The target is an NlpC/P60 family protein from Aestuariibius insulae, and the sequence shown may be only one domain of it. The binder is a 64-residue minibinder.

Target sequence: MWTADYIGWPFAEGGRSRAGIDCLGLYLLLNRERLGSTLPDLACTRAQAVRRRLVDAERAHWQAVDPVRIREGDLILMQAAGHLAHVGYAVDAVWMLHIEDDLGSRMARHGEHPIVSRIEGIYRYAA

Starting binder sequence: QIIKPYESEDYVSFYIKADEDIKTKEDAKKALKDIIKKDYPEFEVKRVKRLNSWYNVLLKRKKQ

The two are predicted to dock like this:
């Protein structure tokens, strides 16, 4: 399973490689390597600010996704401590890949508490 | 109706669709009363959160 290659990566704020990566870095890297998509960097600190950028009609590249329609590559926007943004890469209808702090990159079921309780929205990029 | 329930010892999470009859969190809680009483009587609503056209509903097991 391809997901195994992306488990156990070390965390680094602003990191964009296997040597150290943050949540957005992992999301962007997986879109590039899995889907061939080079997505814009969201450069965010607060969950609501990220959400506003994702739904901004003038930027018009992200569409909101119903949780029952999640598919690979969708952005799962979550709230972290202090209302900071956290993002996960949807693997399929059940699983996501993400990285938080020093836990390393890992799989999680996005519909299960406590992950599901942190979700602020799900978004799909349309070029 | 209830979609994709995730159940654990202390929590149940699922989705219900927002529509004309369920426009607010309070509508969602009212619509769920009979289902919870029947299928999850040991649980109570802890959180309802809108996610696009659906609500995520979190139930927590009641304390004794």
């Amino acid at each position: 399973m391809w997901t195994a290659d992306y488990i156990g990566w070390p965390f680094a704020e602003g990191g964009r490689s296997r040597a150290g990566i943050d949540c957005l870095g992992l999301y962007l890297l997986l879109n590039r390597e899995r889907l061939g998509s080079t997505l814009p960097d969201l450069a965010c600190t607060r969950a609501q600010a990220v959400r506003r950028r994702l739904v901004d009609a003038e930027r018009a590249h992200w569409q909101a996704v119903d949780p029952v329609r999640i598919r690979e590559g969708d952005l799962i926007l979550m709230q972290a401590a202090g209302h900071l943004a956290h993002v996960g890469y949807a693997v399929d209808a059940v699983w996501m890949l993400h990285i938080e702090d020093d836990l390393g990159s890992r799989m999680a079921r996005h519909g299960e508490h406590p992950i599901v309780s942190r979700i602020e929205g799900i978004y799909r990029y349309a070029a | 109706q209830i979609i994709k329930p995730y159940e654990s010892e202390d929590y149940v999470s699922f989705y219900i669709k927002a529509d004309e009859d369920i426009k607010t969190k309070e509508d969602a809680k009212k619509a769920l009363k009979d289902i919870i009483k029947k299928d999850y009587p040991e649980f109570e609503v802890k959180r309802v959160k809108r996610l696009n056209s659906w609500y995520n509903v979190l139930l927590k097991r009641k304390k004794q």

Every statement about binding here, whether a contact or an outcome, comes from computed structure predictions and not from measurement.

## Variant 1: position 56

The first variant carries leucine in place of Asn56, on the binder's fourth strand; the parent here is the starting design. Its predicted affinity increases, so Leu56 is kept and this variant becomes the parent. In the starting design, Asn56 makes only marginal contact with the target's Val116. Leu56 rests firmly against that valine. A likely reason is polarity: leucine offers a nonpolar surface to a nonpolar neighbor, where asparagine offers a polar amide. The binder's Tyr6 also gains a hydrogen bond to the target's Glu112, so the new contact at position 56 may not be the whole story.

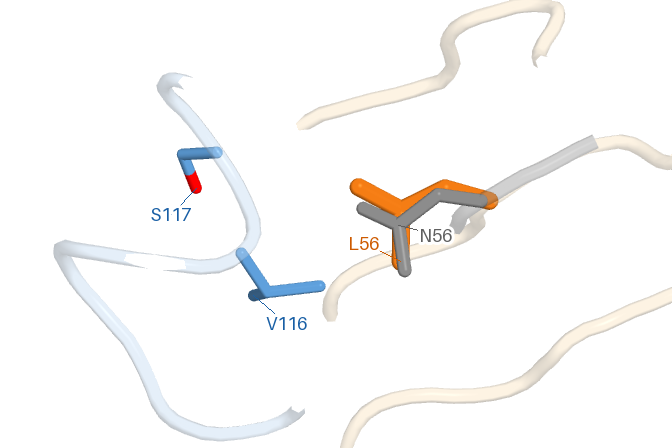
Leucine in place of Asn56, with the old side chain in gray, the new one in orange, and the target's Val116 and Ser117 in blue. In every panel, a dashed line is a polar contact in that particular model; the text follows the consensus of the predictions, so the two can differ.

## Variant 2: position 54

This variant has valine in place of Trp54, also on the fourth strand. It is predicted to bind far worse than the parent, and Trp54 stays. In the parent, the tryptophan lies against three target residues in a row: Asp66, Pro67 and Val68. Valine keeps only the contact with Pro67, and the binder's Tyr15 loses its contact with the target's Val116. There are gains elsewhere: the binder's Lys4 touches Val68 and hydrogen-bonds to the backbone of Ala93, while Leu51 touches Glu120. These do not appear to compensate. The simplest inference is size, since valine is too small to cover the surface that tryptophan covers.

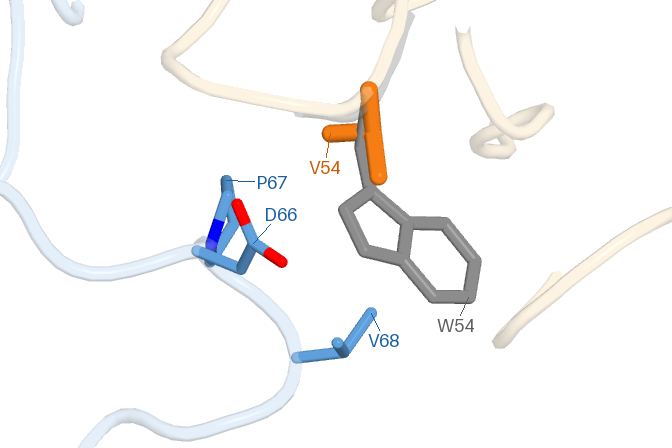
Valine in place of Trp54, shown with the target's Asp66, Pro67 and Val68.

## Variant 3: positions 47, 51 and 52

Three replacements are made together: aspartate in place of Arg47, alanine in place of Leu51, and aspartate in place of Asn52. Predicted affinity decreases sharply, and none of the three is carried forward. In the parent, Arg47 on strand 3 hydrogen-bonds through its side chain to the backbone of the target's Ser117. Leu51, on the same strand, lies against Pro67 and Ile119. Asn52, in the following loop, touches Ala64 and Val65 and hydrogen-bonds to Asp66. The variant's binding arrangement is not predicted with confidence, so its new contacts cannot be read. One plausible contributor is charge, because Asp52 would bring a negative group toward the target's own Asp66. The three effects cannot be separated here.

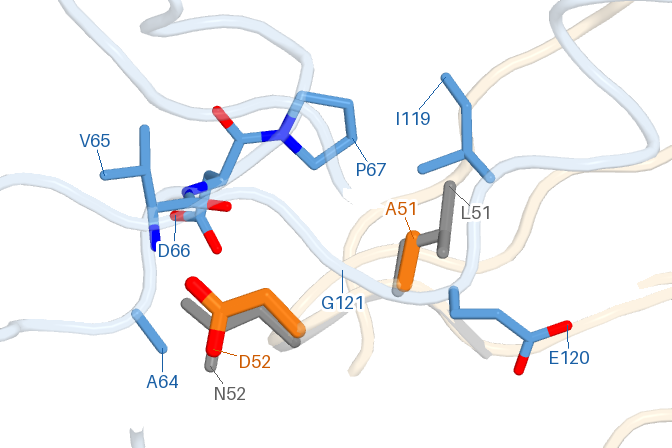
Aspartate in place of Asn52 and alanine in place of Leu51, modelled onto the parent's pose, with the target's Ala64, Val65, Asp66, Pro67, Ile119, Glu120 and Gly121.

## Variant 4: positions 5, 6 and 37

Here alanine stands in place of Pro5, glycine in place of Tyr6, and glutamate in place of Lys37. The variant is predicted to bind better, and with all three replacements kept it becomes the parent. Tyr6, on the first strand, had lain against the target's Arg109, Gly111 and Glu112 and hydrogen-bonded to Glu112. Gly6 has no side chain to do any of this; instead, its backbone pairs by a hydrogen bond with the backbone of Gly111. Pro5 had no steady contact, and Ala5 only grazes Gly111. Position 37, on the helix, has no steady target contact before or after. Perhaps the small residues let the strand's backbone meet Gly111 directly, but the lost tyrosine contacts make the gain hard to explain from contacts alone. Which replacement deserves the credit is not resolved.

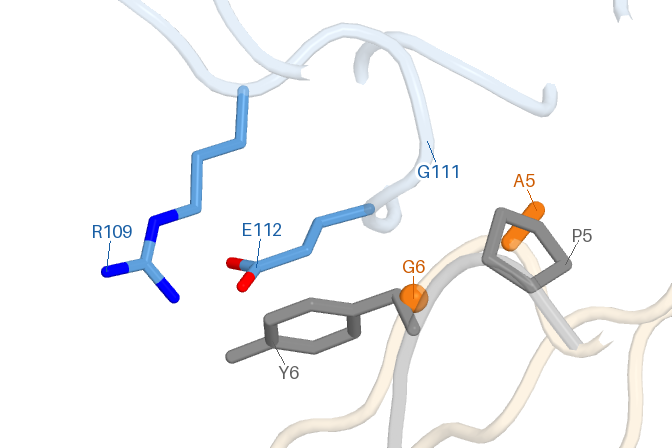
Glycine in place of Tyr6 and alanine in place of Pro5, beside the target's Arg109, Gly111 and Glu112.

## Variant 5: position 38

Arginine in place of Lys38, on the helix, leaves predicted affinity about unchanged, and the parent is retained. Neither side chain has a steady contact with the target, and both are positively charged, so a near-neutral outcome is unsurprising. One contact does change at a distance: the binder's Arg47 no longer hydrogen-bonds to the backbone of Ser117. Losing it comes with no clear predicted cost.

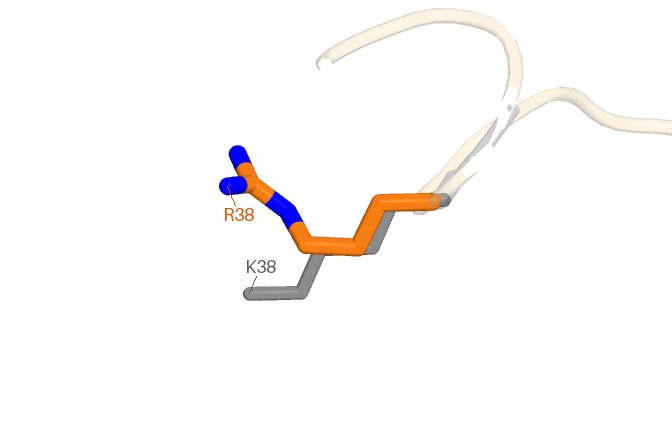
Arginine in place of Lys38, with no target residue close enough to be drawn.

## Variant 6: position 47

This variant has methionine in place of Arg47, on strand 3. It is predicted to bind about as well as the parent, which stays in place. Arg47 reaches the backbone of the target's Ser117 with a side-chain hydrogen bond. Met47 cannot make that bond, but it rests against the same serine. Contact of a different kind may be enough at this spot, which suggests that the arginine's hydrogen bond contributes little.

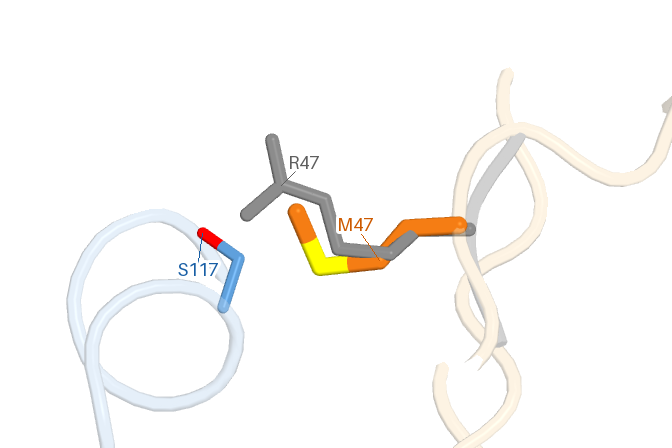
Methionine in place of Arg47, next to the target's Ser117.

## Variant 7: positions 49, 53 and 54

The replacements are tyrosine in place of Lys49, lysine in place of Ser53, and glutamine in place of Trp54. Together they bring a large drop in predicted affinity, and the parent is unchanged. Lys49, on strand 3, hydrogen-bonds through its side chain to the backbones of the target's Ser117 and Ile119. Ser53, in the loop, uses its own backbone to hydrogen-bond to Asp66. Trp54 covers Asp66, Pro67 and Val68. No reliable binding arrangement is predicted for the variant, so what replaces these contacts is unknown. Glutamine lacks tryptophan's broad aromatic surface, which probably matters given the earlier valine result at position 54. The shares of Tyr49 and Lys53 remain open.

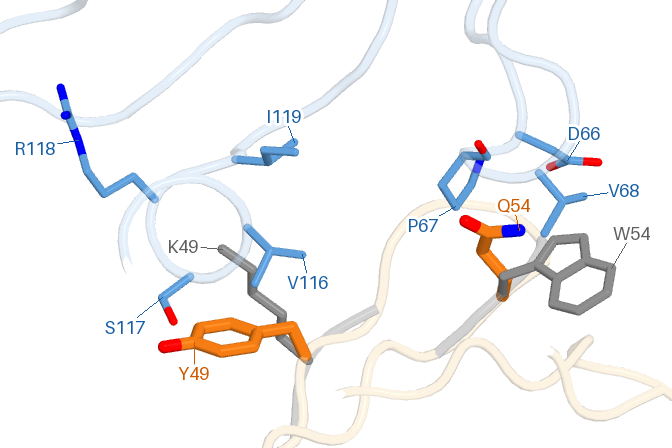
Tyrosine in place of Lys49 and glutamine in place of Trp54, modelled onto the parent's pose, with the target's Asp66, Pro67, Val68, Val116, Ser117, Arg118 and Ile119.

## Variant 8: position 54

Aspartate in place of Trp54 is the only replacement here. The variant is predicted to bind far worse, and the tryptophan remains. The binder settles in a shifted position on the target. Asp54 leaves Asp66, Pro67 and Val68 and forms a salt bridge with the target's Arg109, but it also sits near Glu112, which carries the same negative charge. Tyr15 loses its contact with Val116, and Arg47 loses its hydrogen bond to the backbone of Ser117. A small charged side chain cannot supply the aromatic surface that Trp54 provides, and the single salt bridge does not seem to make up for it.

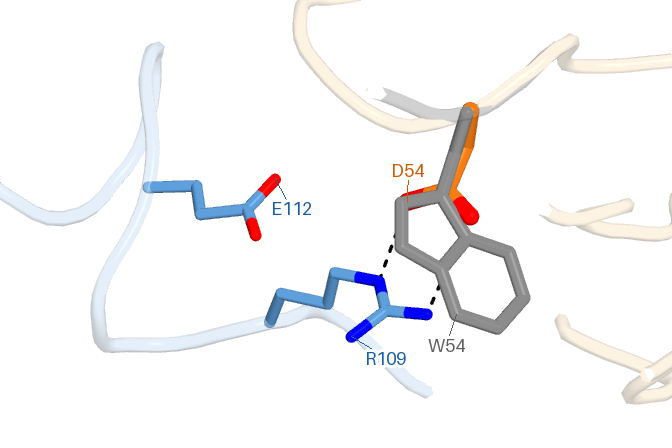
Aspartate in place of Trp54, with the parent binder laid onto the variant's pose, near the target's Arg109 and Glu112.

## Variant 9: position 16

With valine in place of Ile16, on the second strand, predicted affinity is essentially level with the parent's, and Ile16 stays. Neither residue makes a steady contact with the target. The two are also close relatives, both nonpolar and differing by one carbon, which fits the small effect. Elsewhere, the binder's Lys49 gains a salt bridge with the target's Glu120, though no clear predicted benefit accompanies it.

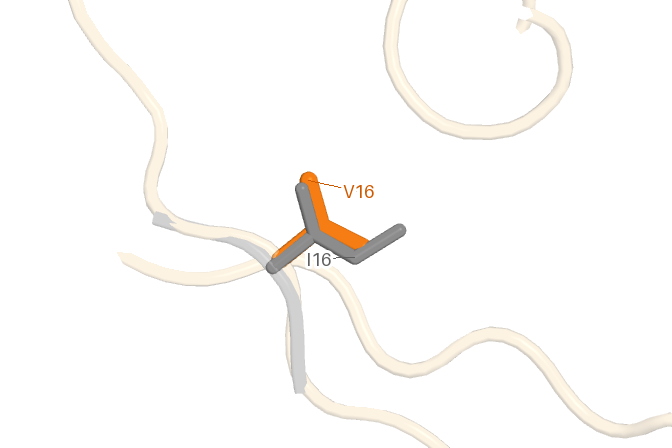
Valine in place of Ile16, with no target residue close enough to be drawn.

## Variant 10: positions 11, 13 and 49

This variant combines proline in place of Tyr11, valine in place of Ser13, and phenylalanine in place of Lys49. It is predicted to bind far worse, so the parent carries on unaltered. Tyr11 and Ser13 sit on the second strand: the tyrosine lies against the target's His113, and the serine's side chain hydrogen-bonds to the backbone of Gly111. Lys49 bonds in the same way to the backbones of Ser117 and Ile119. The variant's pose is too uncertain to show what becomes of them. One likely factor is that valine and phenylalanine side chains cannot form hydrogen bonds like those of Ser13 and Lys49. Proline in a strand may also be disruptive, and the trial does not apportion the loss.

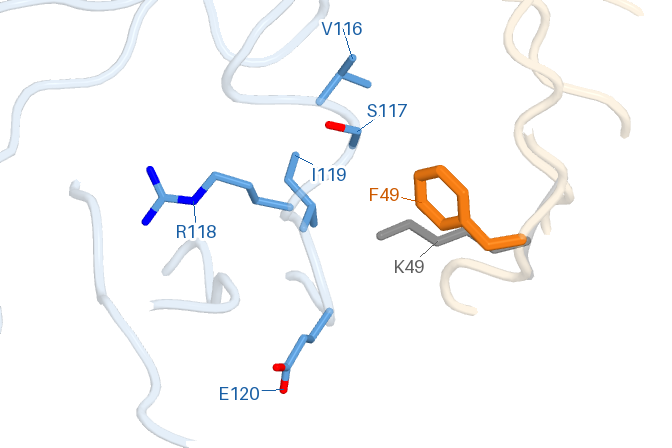
Phenylalanine in place of Lys49, with the target's Val116, Ser117, Arg118, Ile119 and Glu120.

## Variant 11: position 8

Threonine in place of Ser8, on the first strand, makes little difference to predicted affinity, and the serine is retained. Ser8 has no steady contact with the target, whereas Thr8 touches Glu112. The added methyl group probably accounts for the new contact. Meeting a charged residue with a methyl group may be worth little, which would fit the flat outcome.

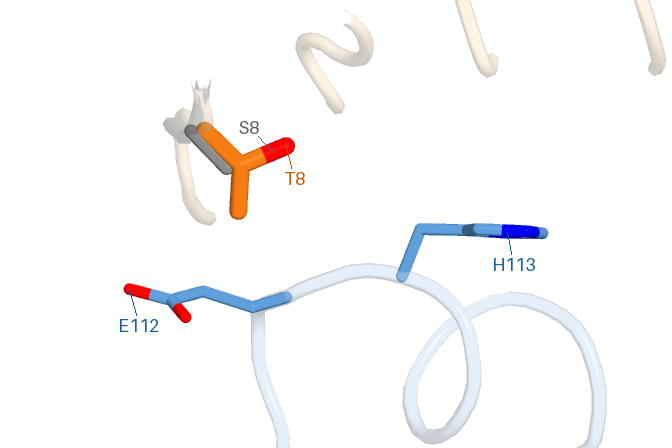
Threonine in place of Ser8, near the target's Glu112 and His113.

## Variant 12: position 15

Lysine in place of Tyr15, on the second strand, is tried alone. Predicted affinity decreases by a wide margin, and Tyr15 is kept. In the parent, this tyrosine lies against three nonpolar target residues: Pro67, Val68 and Val116. The model gives no dependable pose for the variant, so the lysine's own contacts are unknown. The likely reason is a mismatch of character, with a charged, flexible chain replacing an aromatic ring over a nonpolar patch. Because nothing else changes, the loss traces to this position.

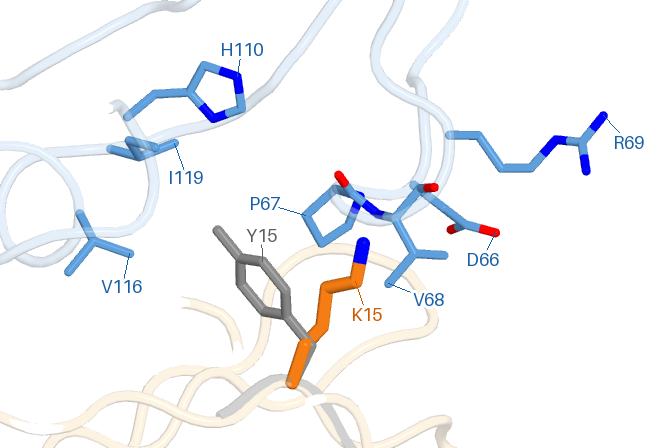
Lysine in place of Tyr15, modelled onto the parent's pose, with the target's Asp66, Pro67, Val68, Arg69, His110, Val116 and Ile119.

## Variant 13: position 52

Glutamine in place of Asn52, in the loop after strand 3, is predicted to bind worse than the parent, and the asparagine stays. Asn52 touches Ala64 and Val65 and hydrogen-bonds to Asp66. Gln52 gives these up for a side-chain hydrogen bond to the backbone of the target's Ile122. Around it, Lys17 gains a salt bridge with Asp66, Ser53 exchanges its backbone hydrogen bond to Asp66 for a side-chain one, and Tyr15 loses Val116. Both residues carry the same amide group, so the extra length of glutamine is the probable culprit.

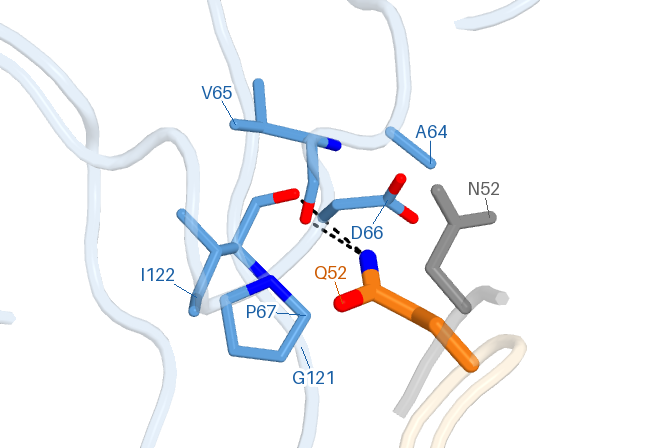
Glutamine in place of Asn52, with the target's Ala64, Val65, Asp66, Pro67, Gly121 and Ile122.

## Variant 14: positions 15, 51 and 58

Phenylalanine in place of Tyr15, lysine in place of Leu51, and tryptophan in place of Leu58 are introduced together. The variant is predicted to bind far worse, and all three parent residues remain. Tyr15 lies against Pro67, Val68 and Val116; Leu51 against Pro67, Ile119 and Glu120; and Leu58, on strand 4, against His113. The new pose is not predicted confidently enough to compare contacts. Lysine's charge is a poor match for Pro67 and Ile119, which may be part of the cause. Phe15 keeps the aromatic ring, but its effect, like that of Trp58, cannot be judged from this combination.

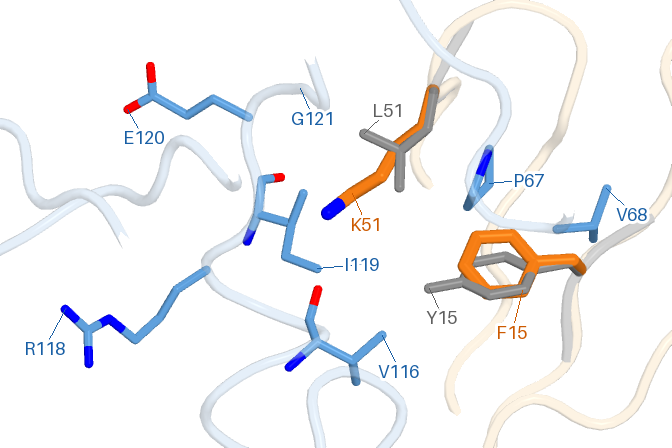
Phenylalanine in place of Tyr15 and lysine in place of Leu51, modelled onto the parent's pose, with the target's Pro67, Val68, Val116, Arg118, Ile119, Glu120 and Gly121.

## Variant 15: positions 5, 7 and 11

The replacements are tyrosine in place of Ala5, arginine in place of Glu7, and leucine in place of Tyr11. Predicted affinity falls steeply, and the parent holds. Tyr5 gains a good deal: it touches His110, Gly111 and Val116 and hydrogen-bonds to His110 and to the backbones of His110 and Gly111. Yet Gly6 loses its backbone pairing with Gly111, and Tyr15 loses Val116. Leu11 makes only faint contact with His113 and Val116, and Leu58 turns from His113 to Val116 and Ser117. Arg7, like Glu7, merely grazes Glu112. The bulk of Tyr5 may displace the first strand, but the contact changes alone do not settle the cause.

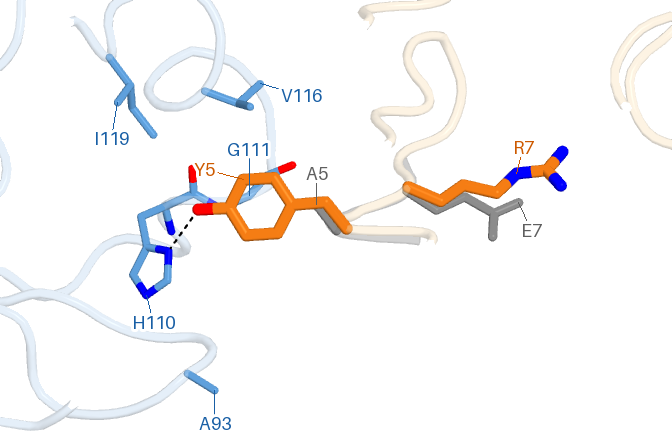
Tyrosine in place of Ala5 and arginine in place of Glu7, with the target's Ala93, His110, Gly111, Val116 and Ile119.

## Variant 16: positions 7, 47 and 54

This variant has arginine in place of Glu7, isoleucine in place of Arg47, and tyrosine in place of Trp54. It is predicted to bind about as well as the parent, which is not replaced. Tyr54 touches the same three target residues as Trp54: Asp66, Pro67 and Val68. A shared aromatic character probably explains why it can stand in. Arg7 still only grazes Glu112, and Ile47 makes slight contact with Ser117 in place of the arginine's hydrogen bond. Asn52 now touches Asp66, and Ser53 adds a side-chain hydrogen bond to it. Small opposing effects could be hidden in the combination.

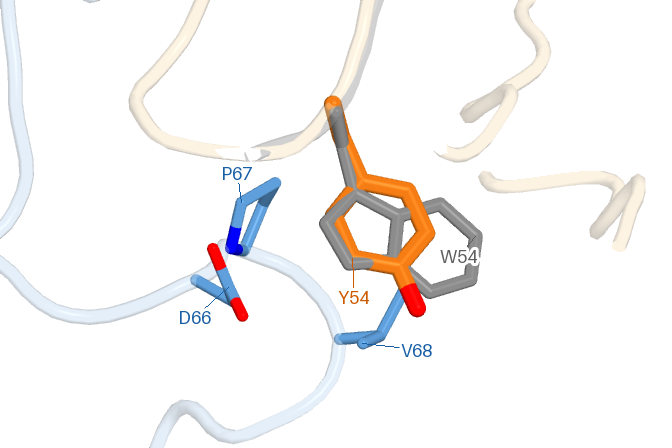
Tyrosine in place of Trp54, against the target's Asp66, Pro67 and Val68.

## The final design

The best design overall is the fourth variant, which carries Ala5, Gly6, Glu37 and Leu56. It is predicted to bind far better than the starting design, and its interface is predicted with confidence.

Final binder sequence: QIIKAGESEDYVSFYIKADEDIKTKEDAKKALKDIIEKDYPEFEVKRVKRLNSWYLVLLKRKKQ

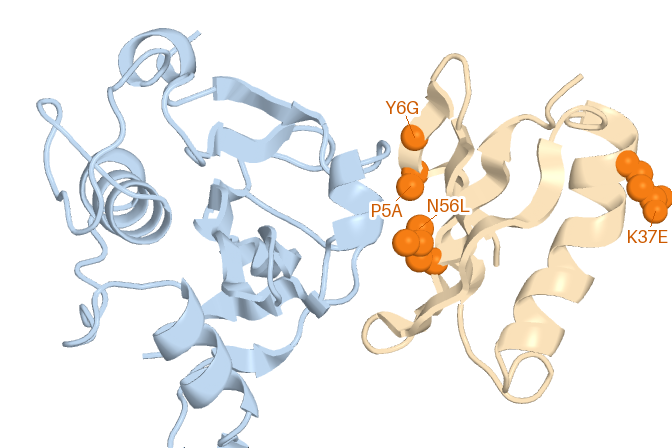
The whole final complex, with the target in pale blue, the binder in pale orange, and the side chains that differ from the start as orange spheres.

## What this target wants from a binder

The predictions favor an aromatic side chain at position 54, over the target's Asp66, Pro67 and Val68. Tryptophan serves, and tyrosine appears to as well, while valine and aspartate each cost a great deal on their own. Position 15 favors tyrosine against Pro67, Val68 and Val116, and lysine is to be avoided there; phenylalanine is untested alone. At position 56, a nonpolar leucine suits Val116 better than asparagine does.

Position 52 favors asparagine, whose length fits the pocket of contacts around Ala64, Val65 and Asp66; glutamine is predicted to be worse. Aspartate there is doubtful, having been tried only in company. Near Gly111, the combination of Ala5 and Gly6 is favored, with the strand's backbone making the contact, though the benefit is shared with Glu37 and cannot be assigned.

Other positions call for more caution. Leu51 against Pro67 and Ile119, Lys49 and Ser13 bonding to target backbone, and Tyr11 and Leu58 beside His113 are all reasonable to keep, but their replacements failed only in groups. Position 47 looks tolerant: methionine is neutral alone, and isoleucine is neutral in combination. Positions 8, 16 and 38 accept similar residues with little predicted effect, so they offer little leverage. Above all, the predictions warn against trading broad aromatic or nonpolar contact around Pro67, Val68 and Val116 for charge, even when a new salt bridge comes with it.